# Minibinder interface review: S-adenosylmethionine decarboxylase

The target is S-adenosylmethionine decarboxylase.

Target sequence: MKNIAPEIFRQRLMVEGFYTITVTREKLDTYLRELAQHLELKIYGDPIIFSPASGMGKEENQGFDAFVPLIDSGISAYVWSAHKFFSIVIYTCKGFDEGKAIAYTKDFFKTTVDVEMMSF

Starting binder: GEREYTEAEAERVQDEYYEQNPDYAEELAKLSLEIQYALISHKINADEAWLASGRTSDPGGNSPEAIRREIEALRAIAALIRRKMQ

A model of the two together, with the target as the first chain:
Amino acid sequence: MKNIAPEIFRQRLMVEGFYTITVTREKLDTYLRELAQHLELKIYGDPIIFSPASGMGKEENQGFDAFVPLIDSGISAYVWSAHKFFSIVIYTCKGFDEGKAIAYTKDFFKTTVDVEMMSF
Amino acid sequence: GEREYTEAEAERVQDEYYEQNPDYAEELAKLSLEIQYALISHKINADEAWLASGRTSDPGGNSPEAIRREIEALRAIAALIRRKMQ
């Protein structure tokens, strides 16, 4: 992807992995709030968490689609419960420590296999 | 080139998207317009990250074509929300 506006600061990080804990709405709410706090990013509104009841008729599609609005951007998190797979995207116009984001995410989800990450 | 949707076209796109994603329709309607716009915008950002990753599939059964279609629909929805915020 070409950076067509290099003078405008943007930082974007995708982190994906497999969790070993039981993920609930409450845990995702906590994750998003605490991640933002650890990165010194201020929350603009409460986390919003969707869990589709039908999963389009497939139980393996059960999970969560979560978002927390930040004053300077947002954090999105997707969880596939059958696969114990998470995918988060942090998109900000204010700098954040990617090492902290990765470390906190690994600790929160109690990953035992390394996460995959991409700055984009 | 690429053209913007008319208001009527965007409303049709929104209706079709919500029919296929009723969980979003129900929960979005409860939120302020500012939060709806932020949520839709960041869903677009997550989909763009998916495309930038170069993958062609995932455990949820997504494909690049499906993701691009979703981005297009979400952009139409975001435009409608933005107009209502004015």
């Amino acid at each position: 992807m070409k950076n067509i506006a290099p003078e405008i600061f943007r930082q974007r990080l995708m982190v994906e992995g497999f969790y070993t804990i039981t993920v609930t709405r409450e845990k995702l709410d906590t994750y998003l709030r605490e991640l933002a706090q650890h990165l010194e990013l201020k929350i603009y509104g409460d986390p919003i968490i969707f869990s589709p009841a039908s999963g389009m008729g497939k139980e393996e599609n059960q999970g969560f689609d979560a978002f927390v609005p930040l004053i300077d951007s947002g954090i999105s998190a997707y969880v596939w419960s059958a696969h114990k797979f998470f995918s988060i995207v942090i998109y900000t116009c204010k700098g954040f420590d990617e090492g902290k984001a990765i470390a906190y995410t690994k600790d929160f989800f109690k990953t035992t296999v390394d996460v995959e990450m991409m700055s984009f | 080139g690429e053209r913007e949707y008319t208001e009527a076209e965007a409303e049709r796109v929104q209706d079709e998207y919500y029919e296929q994603n009723p969980d979003y329709a129900e929960e979005l309607a409860k939120l302020s317009l500012e939060i709806q716009y932020a949520l839709i915008s960041h869903k677009i950002n997550a989909d763009e990250a998916w495309l930038a990753s170069g993958r062609t599939s995932d455990p949820g059964g997504n494909s690049p074509e499906a993701i691009r279609r979703e981005i297009e629909a979400l952009r139409a929805i975001a435009a409608l929300i933005r107009r209502k915020m004015q």

All structures and binding outcomes here are computed predictions, not measurements.

## Helix 3 around target F67

The sequence containing A38K is predicted to bind more tightly and becomes the parent sequence. The alanine, in binder helix 3, touches only target F67. Lysine keeps that contact, reaches target Y44 and hydrogen-bonds to the backbone of target L70. Its long stem probably suits the aromatic rings while its amine finds a polar partner.

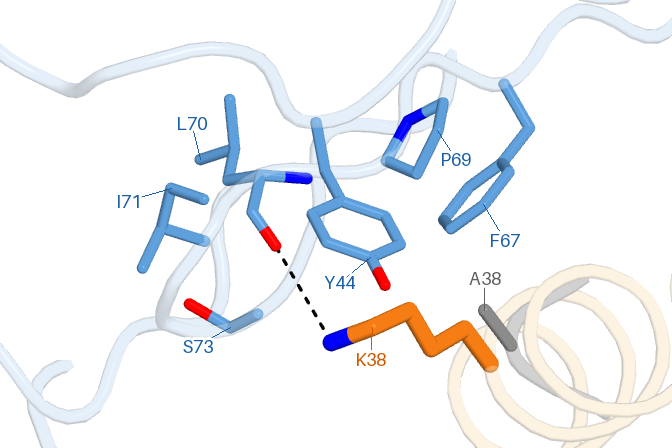
A38K near target Y44, F67 and L70, with the old side chain gray, the new one orange and target residues blue. Here and below, any dashes link polar atoms that lie close in one sampled model; the description keeps to bonds found in a majority of the models.

When H42R is introduced into the parent sequence, predicted binding declines sharply. The histidine nestles among target F67, G74, I75, S76 and V89, hydrogen-bonding to the S76 side chain and the backbones of S76 and V89. Arginine yields no reliable model of the complex, perhaps because it cannot replace a compact ring in so enclosed a site.

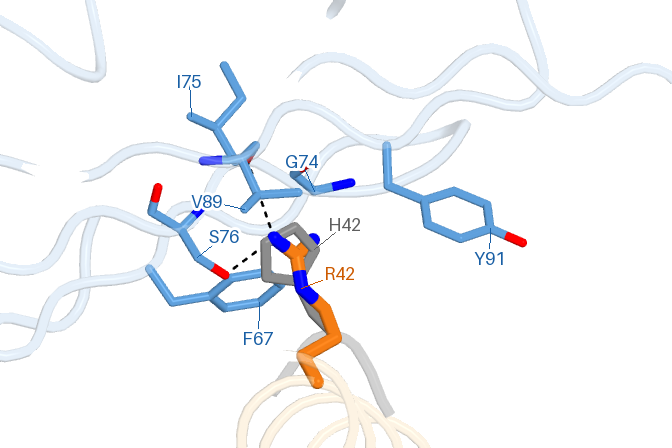
H42R among target F67, G74, S76 and V89.

With L39V+N45Y+W50I+R55L, the binder's computed affinity falls. In the parent sequence, L39 lies against target I48, F50 and F67, N45 meets target Y91, W50 grazes target M14, and R55 forms a salt bridge with target E16. The variant has no dependable placement, so the cause stays open.

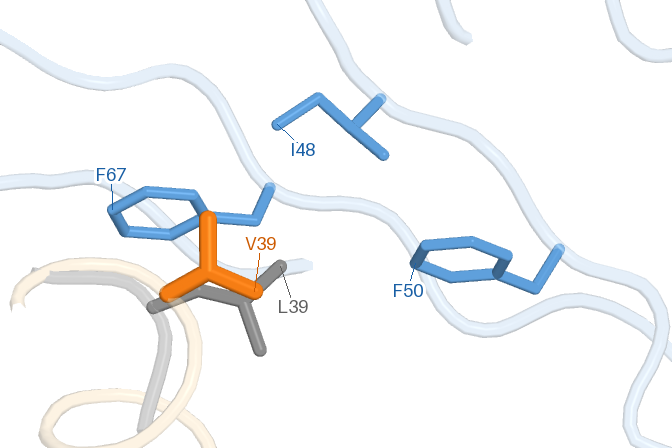
L39V beside target I48, F50 and F67.

L39F is likely on par with the parent sequence in predicted binding and is not kept. Phenylalanine retains target F50 and F67 but gives up I48, while binder L28 picks up target F50. This hydrophobic patch appears to accept a ring without rewarding it.

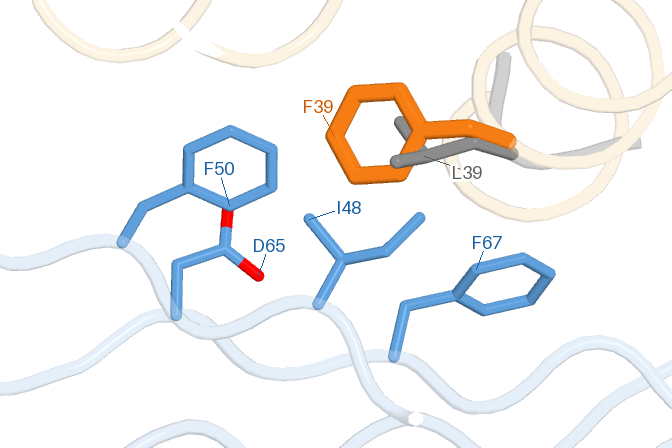
L39F near target I48, F50 and F67.

## Helix 2 and the patch at target Y91

N45F+R55N leaves predicted binding about where it is, and the parent sequence stays. In helix 3, phenylalanine extends the asparagine's contact with target Y91 to R12, V89 and F120. In the following loop, position 55 loses its salt bridge to target E16. A gain and a loss may cancel, or both may matter little.

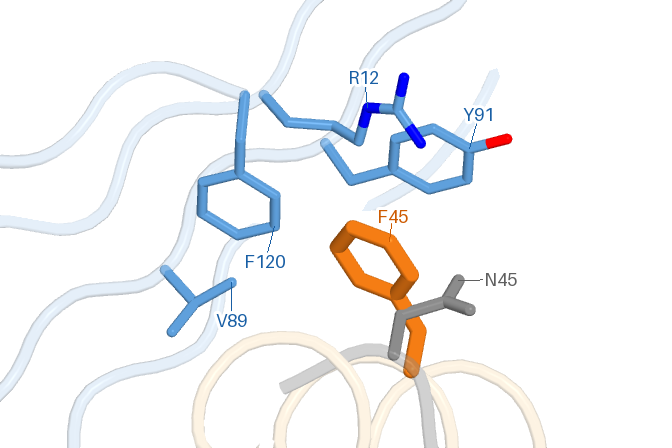
N45F among target R12, V89, Y91 and F120.

The Y24A+A52S variant seems, in the model, to bind less strongly than the parent sequence. Binder Y24, in helix 2, rests on target F50, whereas A52 only brushes target M118. No trustworthy complex emerges. Stripping the large side chain from position 24 is the likelier cause, though it is not tested alone.

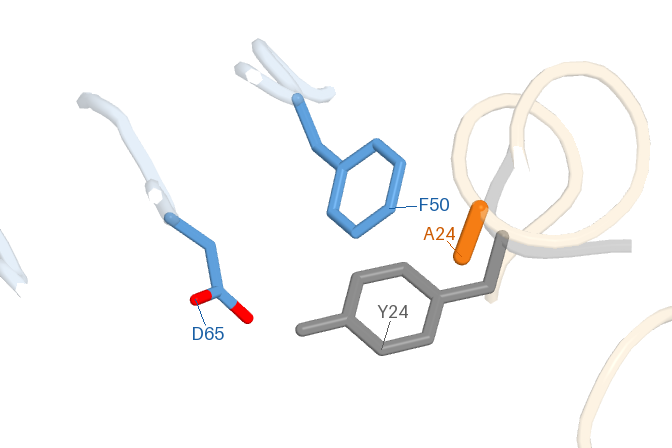
Y24A beside target F50 and D65.

The sequence containing D23P+N45V is predicted to bind far more tightly and becomes the parent sequence. Proline trades the aspartate's hydrogen bond to the backbone of target A53 for packing against target F50, S51 and P52, and its rigid ring may suit the start of helix 2. Valine keeps target Y91 and adds F120. Both put nonpolar groups against largely nonpolar surfaces, but their contributions cannot be separated.

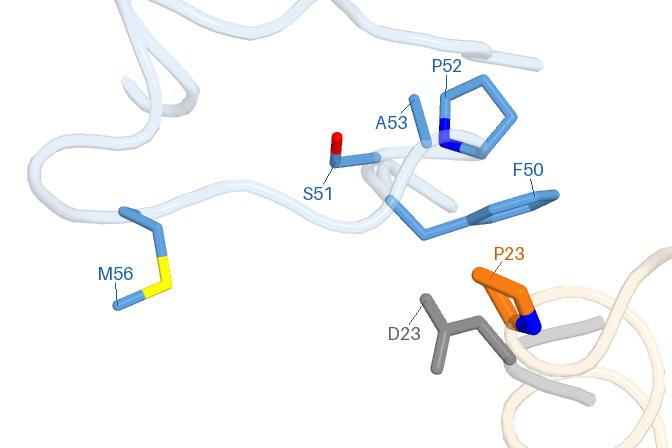
D23P near target F50, S51, P52 and A53.

## Position 53 and accompanying replacements

When S53M is introduced, predicted binding declines. The serine, near the end of helix 3, touches target M118. Methionine adds target M14, as does binder A49. The contacts do not explain the decline, and a larger footprint is evidently no guarantee of improvement.

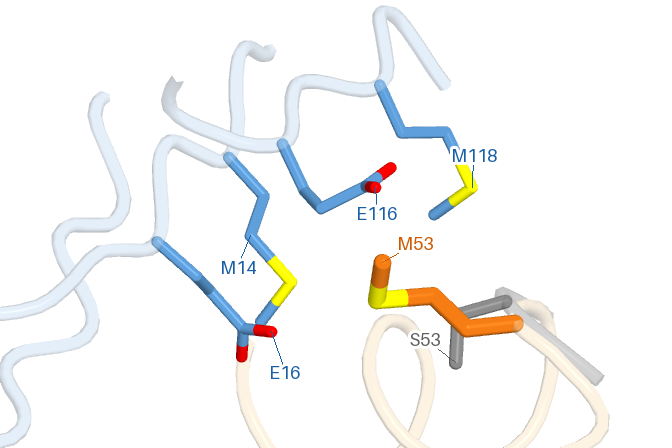
S53M near target M14, E16 and M118.

Y24M+S53M also lowers computed affinity relative to the parent sequence. Binder M24 stays on target F50 but lacks the tyrosine's packing and hydrogen bond with target D65. Binder M53 reaches target M14 and E16 besides M118, and binder P59 leaves target H83. Since S53M is unfavorable alone, this says little against Y24M.

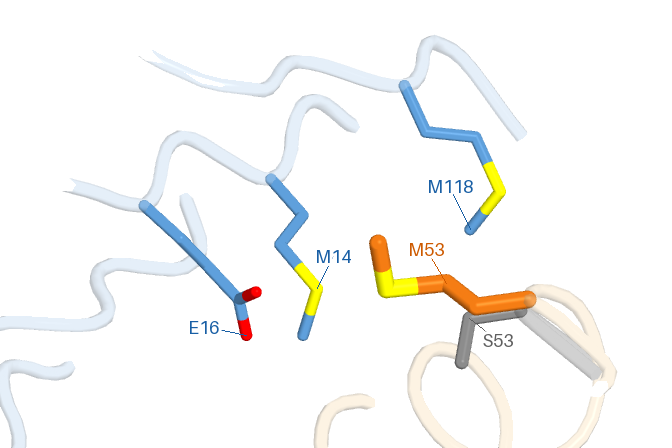
S53M beside target M14, E16 and M118.

Y17Q+Y24M+H42N+S53M is likely a poorer binder, by prediction, than the parent sequence. Position 17 has no lasting contact either way, and the methionines behave much as before. Binder N42 keeps target F67 and a hydrogen bond to S76 but loses the rest of the histidine's pocket, and binder K43 loses its salt bridge to target D65. Asparagine may underfill the site, although S53M confounds that reading.

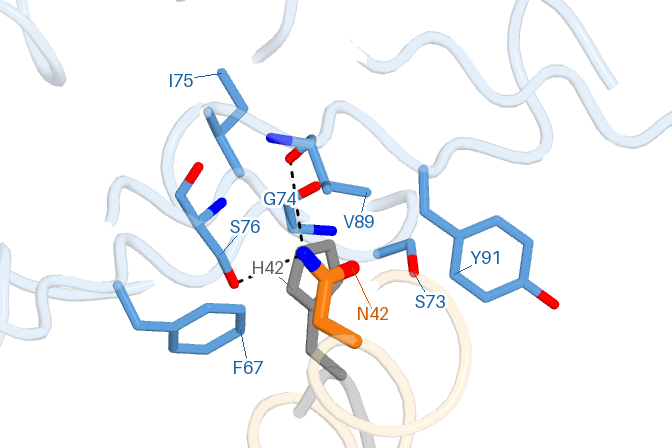
H42N among target F67, G74, S76 and V89.

## Target Y44, I48 and F50

L31E+I35L weakens predicted binding. Position 31, in the loop before helix 3, still touches target I48, and position 35 still touches target Y44 and P69. Binder Y24 loses its hydrogen bond to target D65. With the replaced residues keeping their partners, the cost may lie in setting a charge against nonpolar I48 or in leucine's different branching.

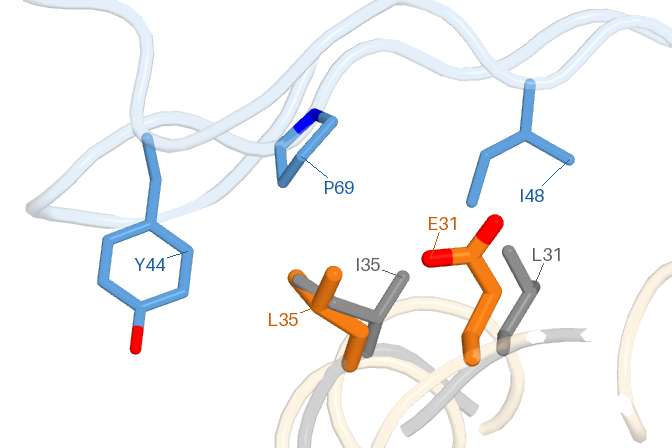
I35L and L31E beside target Y44, I48 and P69.

The Y24F+E27P+E34Q+D58Q variant appears in the model to bind much less strongly than the parent sequence. Binder F24 leaves target D65 for a site spanning target R25, I49, F50, S51 and F64, with a backbone hydrogen bond to I49. Position 27 loses target F50, Q34 preserves the hydrogen bond to target Y44, and Q58 leans more fully on target W80. Proline within helix 2 may distort it, which would fit the displacement of F24.

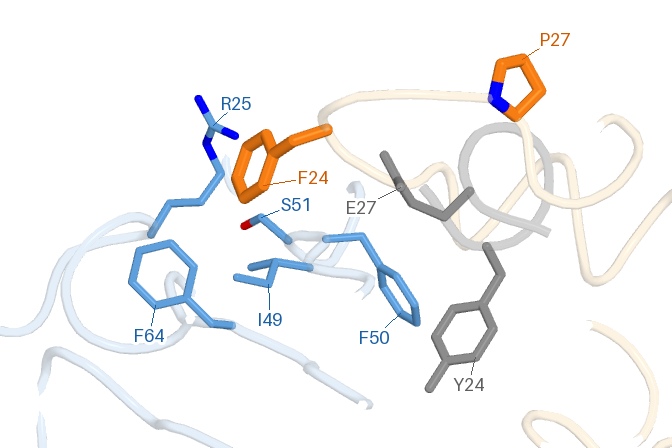
Y24F and E27P near target R25, I49, F50 and F64, with the old binder laid onto the new pose.

## The target's strands and flanking loops

The sequence containing Y24R+E34I+A46Q+S53P is predicted to bind more loosely. Binder R24 keeps target F50 and forms a salt bridge with D65, while binder K43 loses its own, suggesting that the charge pair merely moves. Binder I34 cannot hydrogen-bond to target Y44. Binder Q46 exchanges packing on target Y78 for a hydrogen bond to S76, and P53 leaves target M118. No single cause stands out.

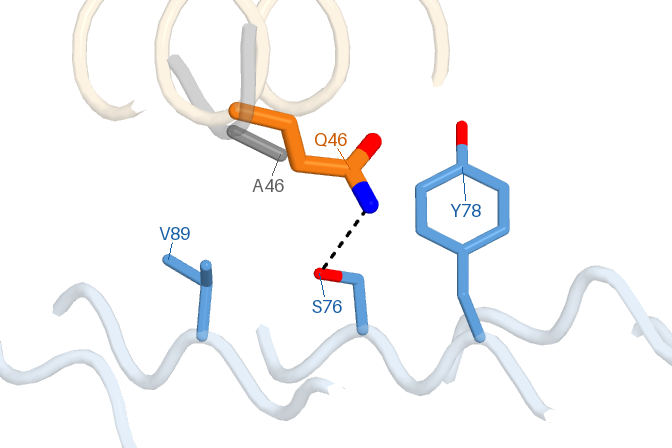
A46Q near target S76, Y78 and V89.

When E27D+V45L+A46M+S53E is introduced, predicted binding declines steeply. Binder D27 still touches target F50, L45 adds target V89, and M46 swaps target Y78 for S76 and S87. Binder E53 keeps target M118 but sits close to target E16. Repulsion between these glutamates is plausible, as is crowding at positions 45 and 46.

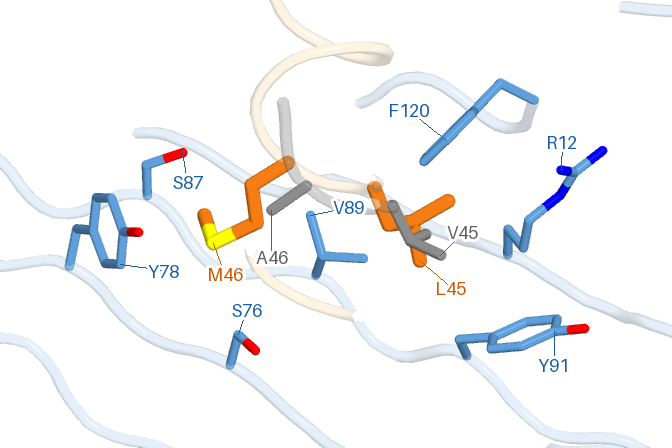
A46M and V45L near target S76, S87, V89 and Y91.

With P23D+L31S+K38S+P59D, computed affinity falls a long way. Binder D23 now only skims target F50, S51 and P52, and S31 hardly reaches target I48. Binder S38 loses target Y44 and the L70 hydrogen bond. Binder D59 gives up the proline's packing on target W80, H83 and F85 and its backbone hydrogen bond to H83. Short polar side chains probably leave these surfaces poorly covered.

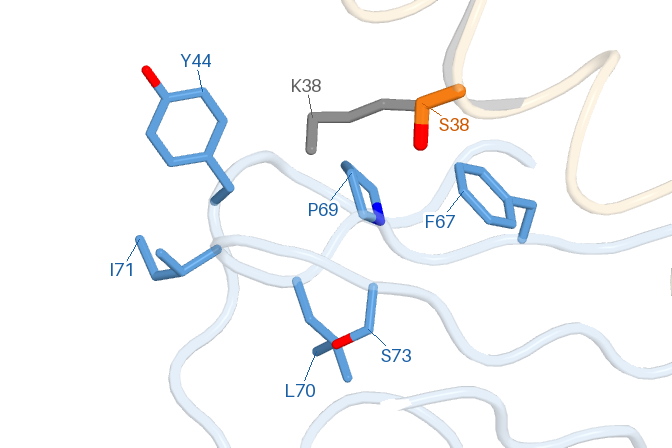
K38S near target Y44, F67, L70 and S73.

N21H+Y24M+A49G+L74Y is likely a better binder than the parent sequence, according to the prediction, and is kept. Binder H21 gives the loop before helix 2 a new contact with target M56. Binder M24 holds target F50 without D65, so the tyrosine's hydrogen bond looks dispensable here. Binder G49 only grazes target F120, which alanine rests against, and position 74 in helix 4 has no stable contact either way. Binder V45 gains target R12. No replacement can be credited individually.

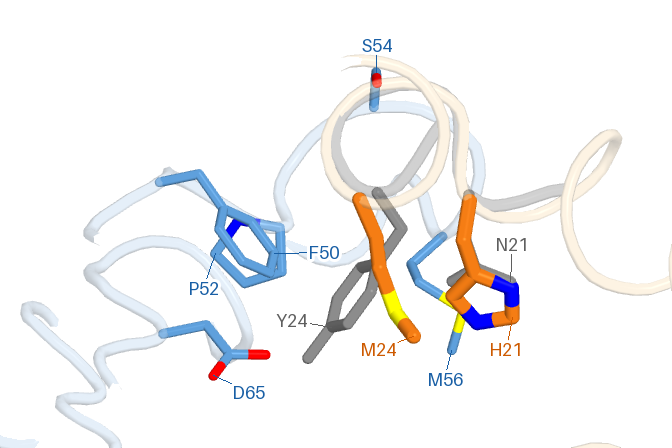
Y24M and N21H near target F50, M56 and D65.

## What this target asks of a binder

The best design carries N21H+D23P+Y24M+A38K+N45V+A49G+L74Y. It has a confidently modelled interface and is predicted to bind far better than the starting sequence.

Final binder: GEREYTEAEAERVQDEYYEQHPPMAEELAKLSLEIQYKLISHKIVADEGWLASGRTSDPGGNSPEAIRREIEAYRAIAALIRRKMQ

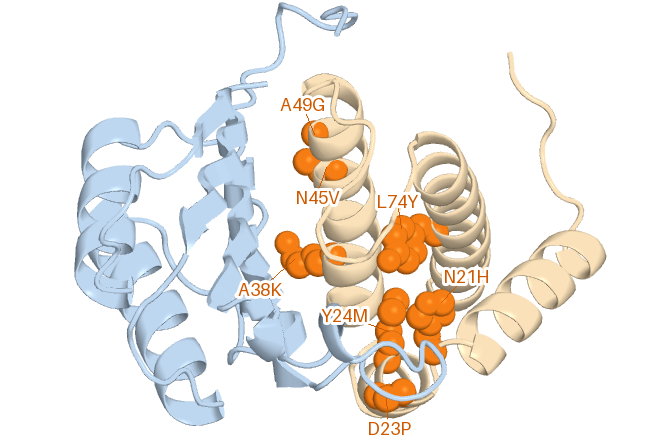
The whole final complex, with the target pale blue, the binder pale orange and side chains that differ from the start as orange spheres.

The predictions favor a helix laid across the target's strands, with histidine at binder position 42 filling the pocket by target F67, S76 and V89. Lysine at 38, the one improvement isolated, combines aromatic packing with a hydrogen bond to the backbone of target L70. Nonpolar binder residues L31, I35 and L39 cover target Y44, I48, F67 and P69.

Toward the edges, the predictions favor proline at binder position 23, a sizeable side chain at 24 against target F50, valine at 45 against target Y91 and F120, and proline at 59 against target W80, H83 and F85. Binder positions 46 and 53 stay small. Polar support comes from binder E34, K43 and R55, paired with target Y44, D65 and E16 respectively.

Arginine at binder position 42 and methionine at 53 are each disfavored alone. Evidence from combined replacements also cautions against proline at 27, acidic residues near target E16 or I48, and short polar side chains on the hydrophobic patches.